The target is a phage gp6-like head-tail connector protein, or possibly one domain of it. Its site is a largely helical surface, faced by the second and third helices of a 93-residue minibinder.

Target sequence: MTAEELLNDVRNYLDITYSDTDGDTKLIGIITRGMAYLDAKAGKTLDYGKEGQSRALLLDYCRYARNSVLELFEQNFHSELIMLRIGVQTDEYAEDNGFI

Starting binder: DEEEKKSAKLEKQYEKAKKKLRKVWKKTKKELKKAKTVEELRKILKKLTKKFKKTLLKTFEKDGLKITTEQIEEFIAKFAIGIFKEAVQELVQ

This is the structural model for those sequences.
Amino acid sequence: MTAEELLNDVRNYLDITYSDTDGDTKLIGIITRGMAYLDAKAGKTLDYGKEGQSRALLLDYCRYARNSVLELFEQNFHSELIMLRIGVQTDEYAEDNGFI
Amino acid sequence: DEEEKKSAKLEKQYEKAKKKLRKVWKKTKKELKKAKTVEELRKILKKLTKKFKKTLLKTFEKDGLKITTEQIEEFIAKFAIGIFKEAVQELVQ
């Protein structure tokens, strides 16, 4: 999914119910940066459209960024970010060796 | 040469940390026997990753060595993936 396709999901997570075109443009930028950050941590492009750890982390990334506390995100979610990398590499191992 | 000395020091510290993490893992190995799917194995690894991080930080702090966030991520991921590979092979036997 693109950042634009995720916009309404993020708006709902943040309880944004009003129309705000400039706010939406800003939020798309936050979503885009969040996906790039999480992809880099995982070492792979992730799927944010299905329920899972990557989507949950993206939503919380956006919440931290919007509330001007983004500098706290990595430390508060550090174990979850490590598991993101572990998940990618364990999936690749299981797939490469026919376990899944 | 200075980079090689720093790298050798770091590897020795990683080996000390590995020994301690193996002890933590052996104490929780009982839960591994209960896992019947790859998904359950990852759930156990999620719990262990938090314990591994605490143990790793404590080991480096005790010896007065600094470890970066990136070094923590790399070491713990590598160690946890090794445990996963070993455990998955036991599942299919």

All structures and outcomes here are computed, and none has been checked by experiment. Each design makes swaps in the template, the best binder so far, and is compared with it.

## Position 89

What does tyrosine in place of Gln89 do?

It is predicted to impair binding severely. The glutamine, on helix 3, hydrogen-bonds to target Tyr93. A bulky ring may not fit there, but the design yields no reliable complex to inspect.

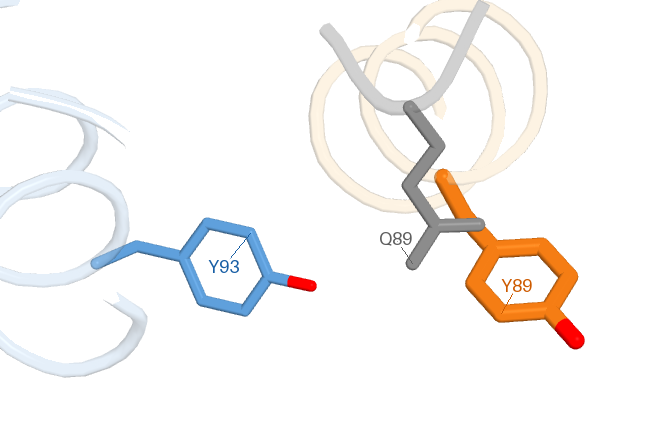
Tyrosine in place of Gln89 near target Tyr93, with the old side chain gray, the new one orange and target residues blue. Only one of the repeated predictions is pictured each time, with dashes for its possible hydrogen bonds; some don't hold up in repeat predictions, and the text doesn't count them.

## Position 73

What about isoleucine in place of Glu73?

Computed binding goes up. This helix 3 glutamate pairs with target Lys41 and hydrogen-bonds to His78, but lies near the target's negative Glu74. Isoleucine instead rests against target Lys41, Leu81, Ile82 and Arg85. Less repulsion and more nonpolar contact probably outweigh the lost bonds. This design becomes the template.

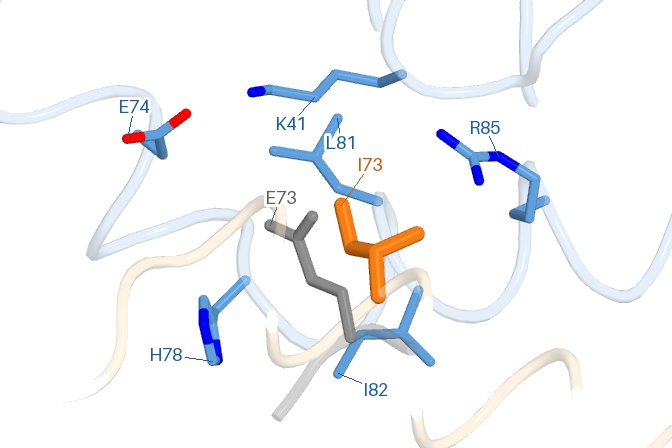
Isoleucine in place of Glu73, with target Lys41, Glu74, Leu81, Ile82 and Arg85.

## Positions 42, 70, 74 and 89

How do serine in place of Arg42, lysine in place of Glu70, glutamine in place of Glu74 and methionine in place of Gln89 fare?

Predicted binding falls sharply, with no dependable pose. The swaps remove salt bridges from Arg42 to target Asp91 and from Glu70 to target Lys41 and Arg85. Lysine might repel that positive pair, though no swap is isolated.

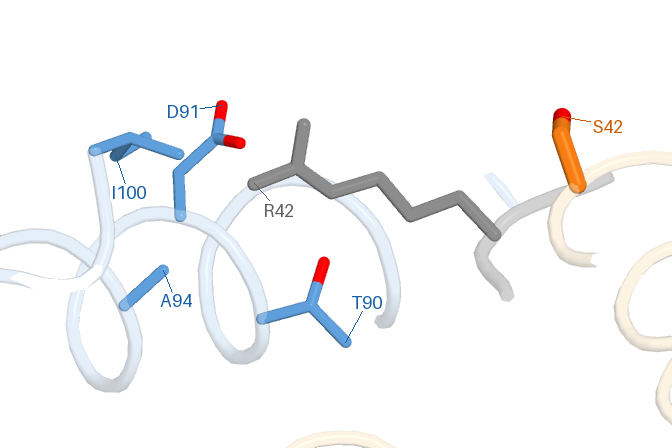
Serine in place of Arg42, overlaid on the earlier pose near target Thr90 and Asp91.

## Positions 45, 84 and 85

What comes of tryptophan in place of Leu45, tyrosine in place of Phe84 and alanine in place of Lys85?

They are expected to reduce affinity greatly. In the template, Leu45 grazes target Ile86 and Thr90, while Phe84 and Lys85 lean on target Tyr93. Crowding or lost contact could be responsible, but the modelled complex is too uncertain to tell.

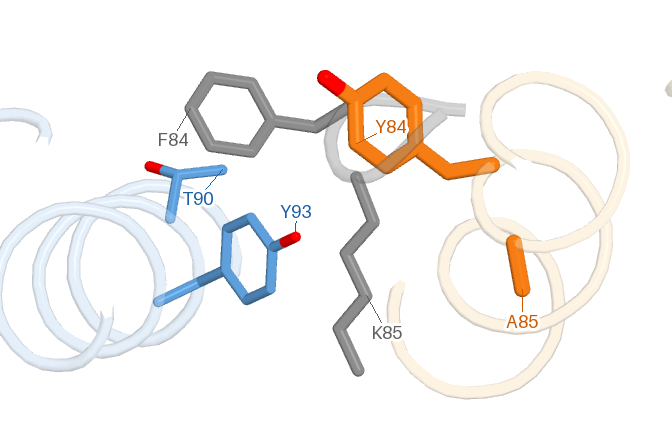
Tyrosine in place of Phe84 and alanine in place of Lys85, overlaid on the earlier pose near target Thr90 and Tyr93.

## Positions 42, 53, 69 and 81

What follows from glutamine in place of Arg42, tyrosine in place of Lys53, phenylalanine in place of Thr69 and valine in place of Ile81?

The set is predicted to improve binding greatly. Threonine touches target Glu74 and His78, whereas Phe69 also reaches Lys41, Leu81 and Ile82. On helix 2, Tyr53 gives up lysine's hydrogen bonds but still covers target His78 and Ile82, and Gln42 hydrogen-bonds to target Thr90 and Asp91. Val81 retains contact with target Gln89. The rings plausibly bury more nonpolar surface, though credit belongs to the group. All four enter the template.

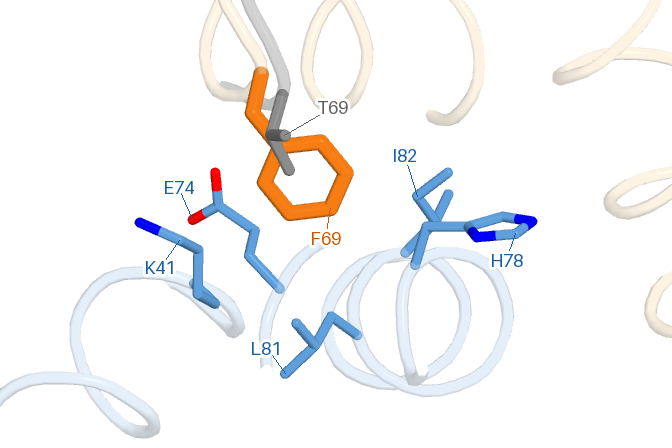
Phenylalanine in place of Thr69, with target Lys41, Glu74, His78, Leu81 and Ile82.

## Position 77

Does serine in place of Ala77 matter?

It is predicted to be harmless but no help. Both small side chains sit against target Arg85, and the template keeps alanine.

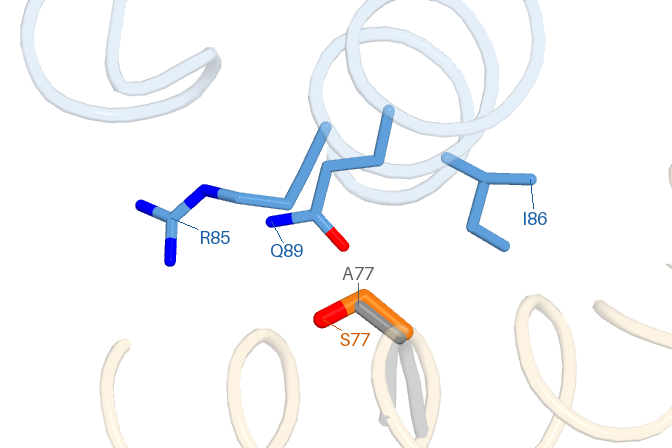
Serine in place of Ala77, with target Arg85, Ile86 and Gln89.

## Position 77 again

And isoleucine in place of Ala77?

Computed binding goes down steeply. Isoleucine adds target Ile86 to the Arg85 contact, but binder Phe69 loses target Lys41, Glu74 and Leu81. The branched side chain may wedge helix 3 out of position.

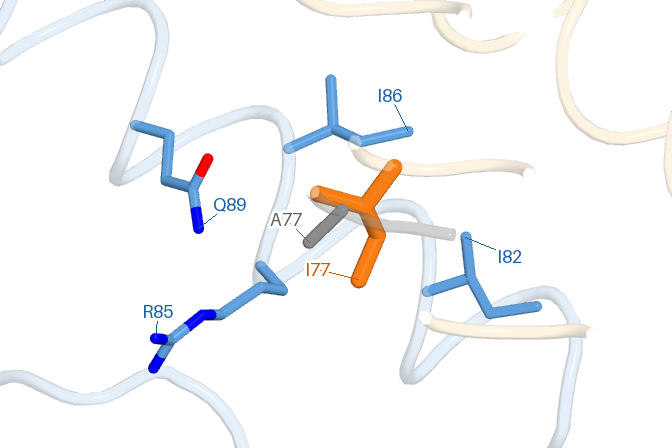
Isoleucine in place of Ala77, with target Ile82, Arg85 and Ile86.

## Positions 69, 73, 84 and 89

What happens with leucine in place of Phe69, asparagine in place of Ile73, glutamate in place of Phe84 and asparagine in place of Gln89?

Expected affinity drops heavily, and no credible complex emerges. Ile73 lies against target Ile82, and Phe84 against target Thr90 and Tyr93. Polar replacements may be costly to bury there.

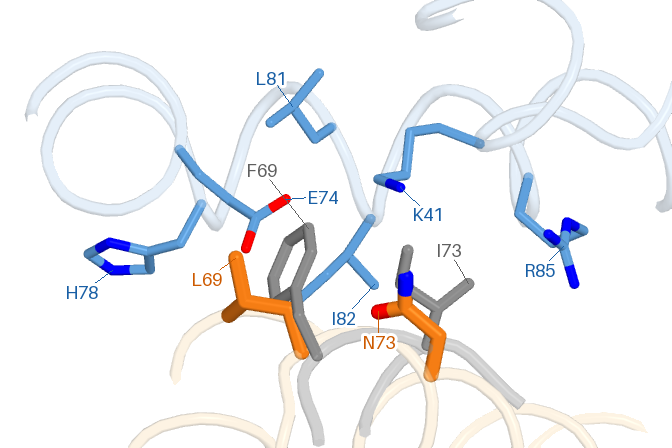
Leucine in place of Phe69 and asparagine in place of Ile73, overlaid on the earlier pose near target His78 and Ile82.

## Positions 76, 85 and 89

How about glutamine in place of Ile76, arginine in place of Lys85 and proline in place of Gln89?

Together they are predicted to be very harmful, leaving the pose unresolved. Glutamine puts a polar group where Ile76 meets target Ile82. Proline cannot supply Gln89's hydrogen bond to target Tyr93 and may distort helix 3.

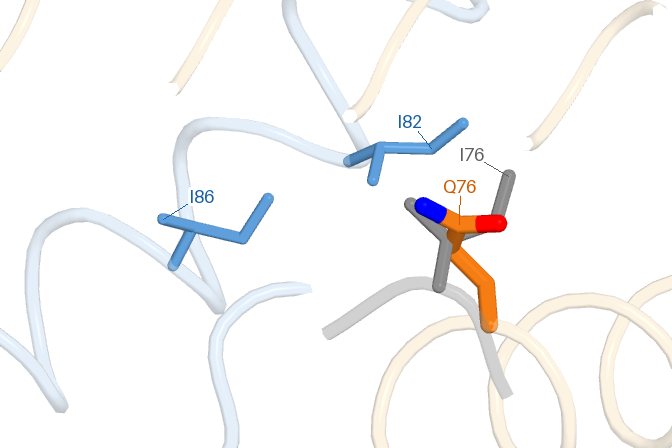
Glutamine in place of Ile76, overlaid on the earlier pose near target Ile82 and Ile86.

## Position 84

What does isoleucine in place of Phe84 change?

It is expected to reduce affinity. The ring lies on target Thr90 and Tyr93, while isoleucine only brushes Ile86 and Thr90. Binder Gln42 also loses its hydrogen bonds. Reach and shape seem to matter here beyond hydrophobicity.

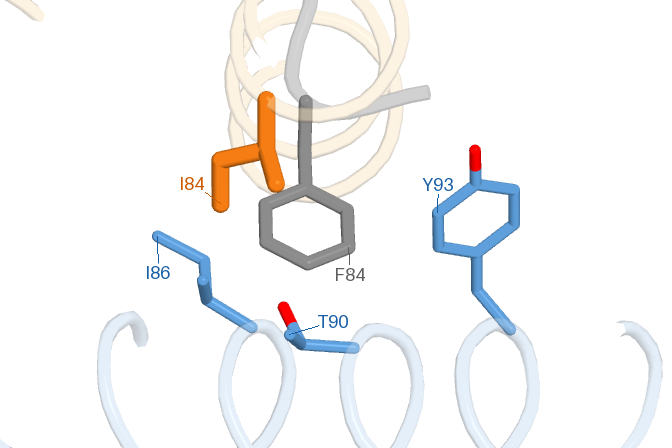
Isoleucine in place of Phe84, with target Ile86, Thr90 and Tyr93.

## Positions 53, 69 and 88

What results from tryptophan in place of Tyr53, tryptophan in place of Phe69 and proline in place of Val88?

Computed binding plunges, and the binder has no trustworthy placement. Two larger rings may crowd target His78 and Ile82, or proline may bend the helix where Val88 meets target Tyr93 and Phe99.

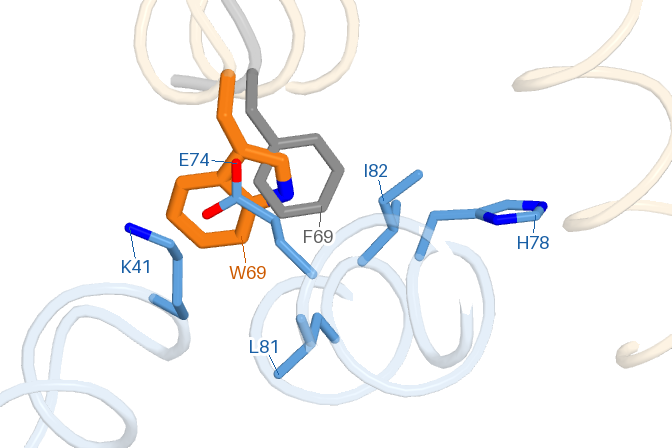
Tryptophan in place of Phe69, overlaid on the earlier pose near target His78 and Ile82.

## Positions 50, 53, 69 and 81

How do tyrosine in place of Lys50, phenylalanine in place of Tyr53, leucine in place of Phe69 and asparagine in place of Val81 perform?

They are predicted to impair binding badly. The original residues touch target Ser79, His78, Ile82 and Gln89, among others. Without a convincing new pose, the cause stays open.

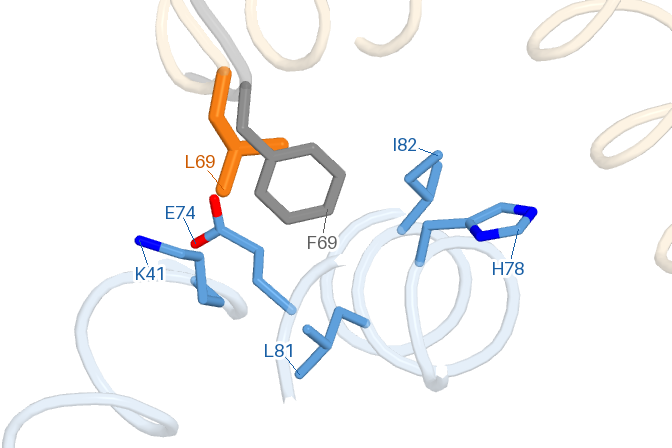
Leucine in place of Phe69, overlaid on the earlier pose near target His78, Leu81 and Ile82.

## Positions 49, 50 and 74

What about valine in place of Thr49, proline in place of Lys50 and aspartate in place of Glu74?

This design is expected to enhance affinity. Val49 keeps threonine's contact with target Ile82, trading Met83 and Ile86 for Ser79, which Pro50 touches as lysine did. Asp74 forms a salt bridge with target Arg85, which glutamate scarcely reaches. Either that pairing or the less polar helix 2 face could help. All three join the template.

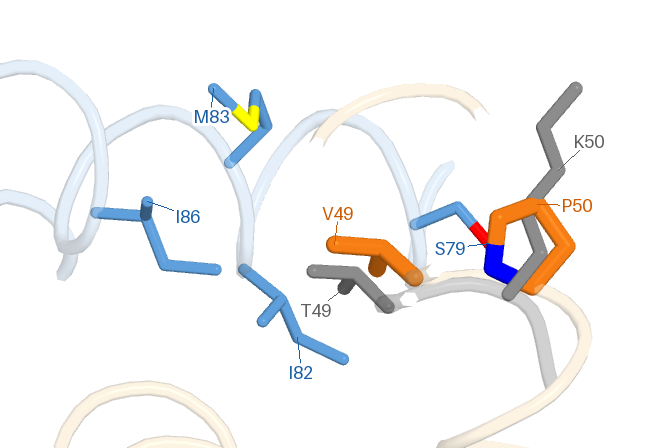
Valine in place of Thr49 and proline in place of Lys50, with target Ser79, Ile82 and Met83.

## Positions 42, 69, 70 and 81

What comes of valine in place of Gln42, valine in place of Phe69, glycine in place of Glu70 and alanine in place of Val81?

Predicted affinity is far lower. Position 42 loses its hydrogen bonds, and position 70 its salt bridges to target Lys41 and Arg85. Val69 reaches only target Glu74 and Gln75, and Ala81 hardly meets target Gln89. The losses probably add up.

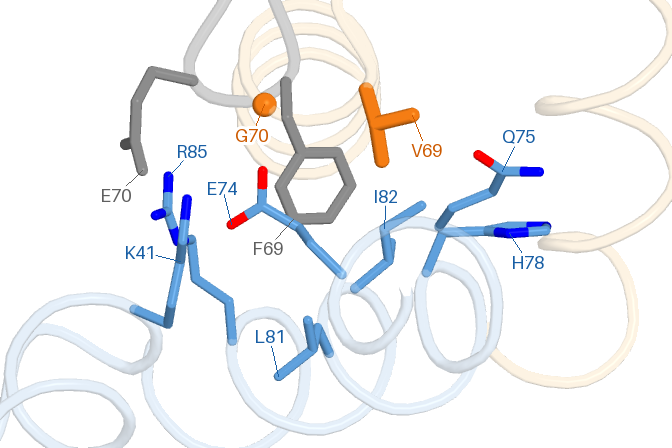
Valine in place of Phe69 and glycine in place of Glu70, with target Lys41, Glu74, Gln75 and Arg85.

## Positions 38, 73, 81 and 84

What happens with tryptophan in place of each of Val38, Ile73 and Val81, plus tyrosine in place of Phe84?

Computed binding goes down markedly. The tryptophans find new partners, but position 38 loses target Ile100, position 73 loses target Lys41 and Tyr84 loses target Tyr93. Binder Phe69 also leaves target His78, suggesting that the bulk shifts the fit.

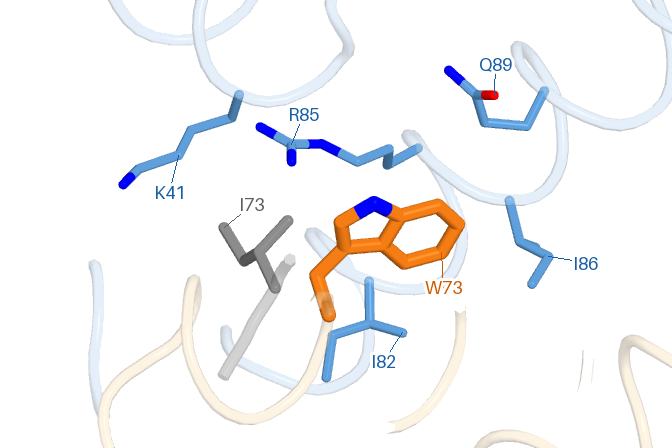
Tryptophan in place of Ile73, with target Lys41, Arg85, Ile86 and Gln89.

## Position 73 again

Does leucine in place of Ile73 matter?

Predicted binding is essentially unchanged. Leucine keeps target Lys41 and Arg85 and adds Ile82, so either aliphatic shape seems to fit. Isoleucine stays.

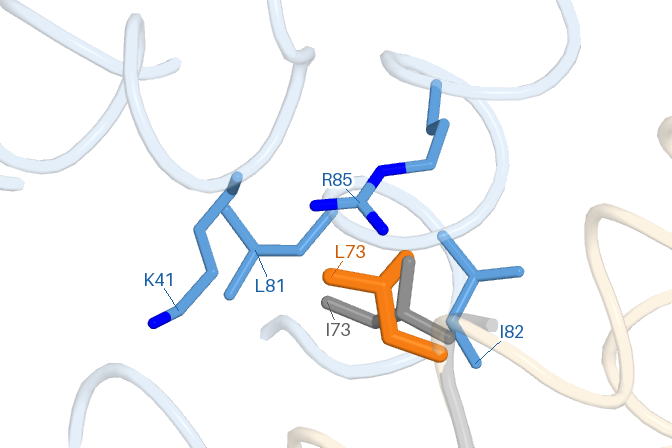
Leucine in place of Ile73, with target Lys41, Ile82 and Arg85.

## Positions 50, 70, 73 and 77

How do alanine in place of Pro50, arginine in place of Glu70, valine in place of Ile73 and aspartate in place of Ala77 fare?

The combination is predicted to be very harmful. Asp77 gains a salt bridge to target Arg85, but Arg70 forfeits both of glutamate's. Val73 loses target Lys41, and Ala50 leaves target Ser79. One new charge pair apparently cannot compensate.

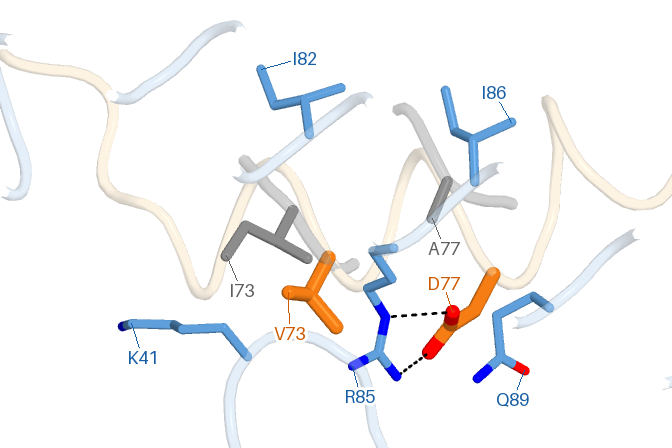
Valine in place of Ile73 and aspartate in place of Ala77, with target Lys41 and Arg85.

## Position 53

What does asparagine in place of Tyr53 do?

It is expected to reduce affinity substantially. Asparagine hydrogen-bonds to target His78 but loses the ring's packing against His78 and Ile82. Covering that patch appears more valuable than the bond.

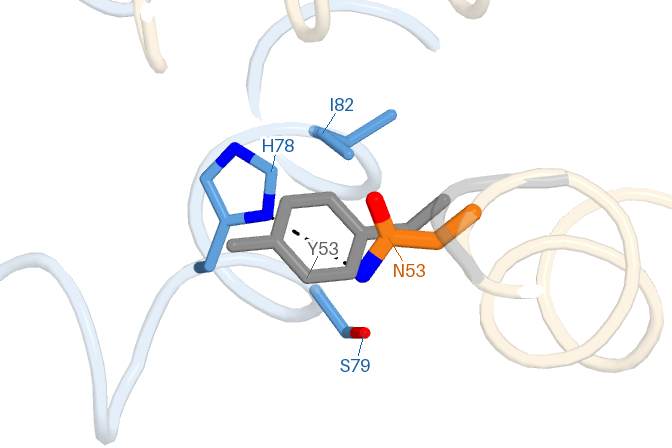
Asparagine in place of Tyr53, with target His78, Ser79 and Ile82.

## Positions 69, 85 and 92

What follows from leucine in place of Phe69, isoleucine in place of Lys85 and proline in place of Val92?

Computed binding holds about level, and the template stands. Leu69 keeps only target Glu74, Ile85 still touches target Tyr93, and Pro92 lets go of target Phe99. Binder Ile72 and Ile73 pick up target Ile82 and Leu81, respectively, perhaps compensating for the missing ring.

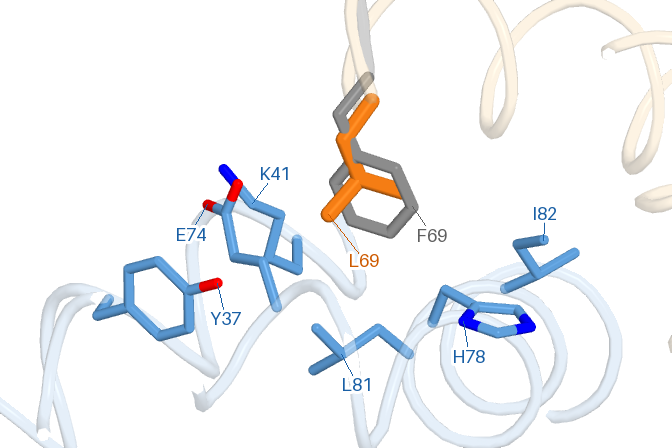
Leucine in place of Phe69, with target Glu74, His78, Leu81 and Ile82.

## What this target wants

Which design is best overall?

It is the template carrying Gln42, Val49, Pro50, Tyr53, Phe69, Ile73, Asp74 and Val81, with far better predicted binding than the start.

Final binder: DEEEKKSAKLEKQYEKAKKKLRKVWKKTKKELKKAKTVEELQKILKKLVPKFYKTLLKTFEKDGLKITFEQIIDFIAKFAVGIFKEAVQELVQ

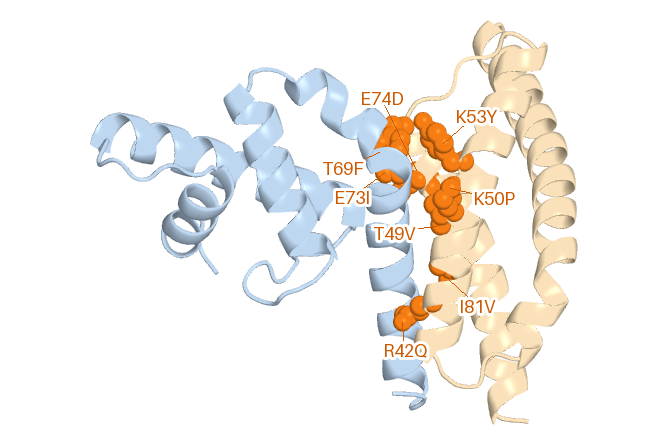
The final complex, with the target pale blue, the binder pale orange and side chains changed from the start as orange spheres.

The predictions favor nonpolar cover for the target's helical face: a ring at binder position 53 over target His78 and Ile82, phenylalanine at 84 against target Thr90 and Tyr93, and isoleucine or leucine at 73. Phe69 makes broad contact, though leucine is tolerated in one combination. Position 77 does best when small.

With less certainty, they favor acids at binder positions 70 and 74 facing target Lys41 and Arg85, and glutamines at 42 and 89 for hydrogen bonds. They argue against isoleucine at 77 or 84, asparagine at 53 and tyrosine at 89. Tryptophans and a positive charge at 70 also look unpromising, although these appear only alongside other swaps.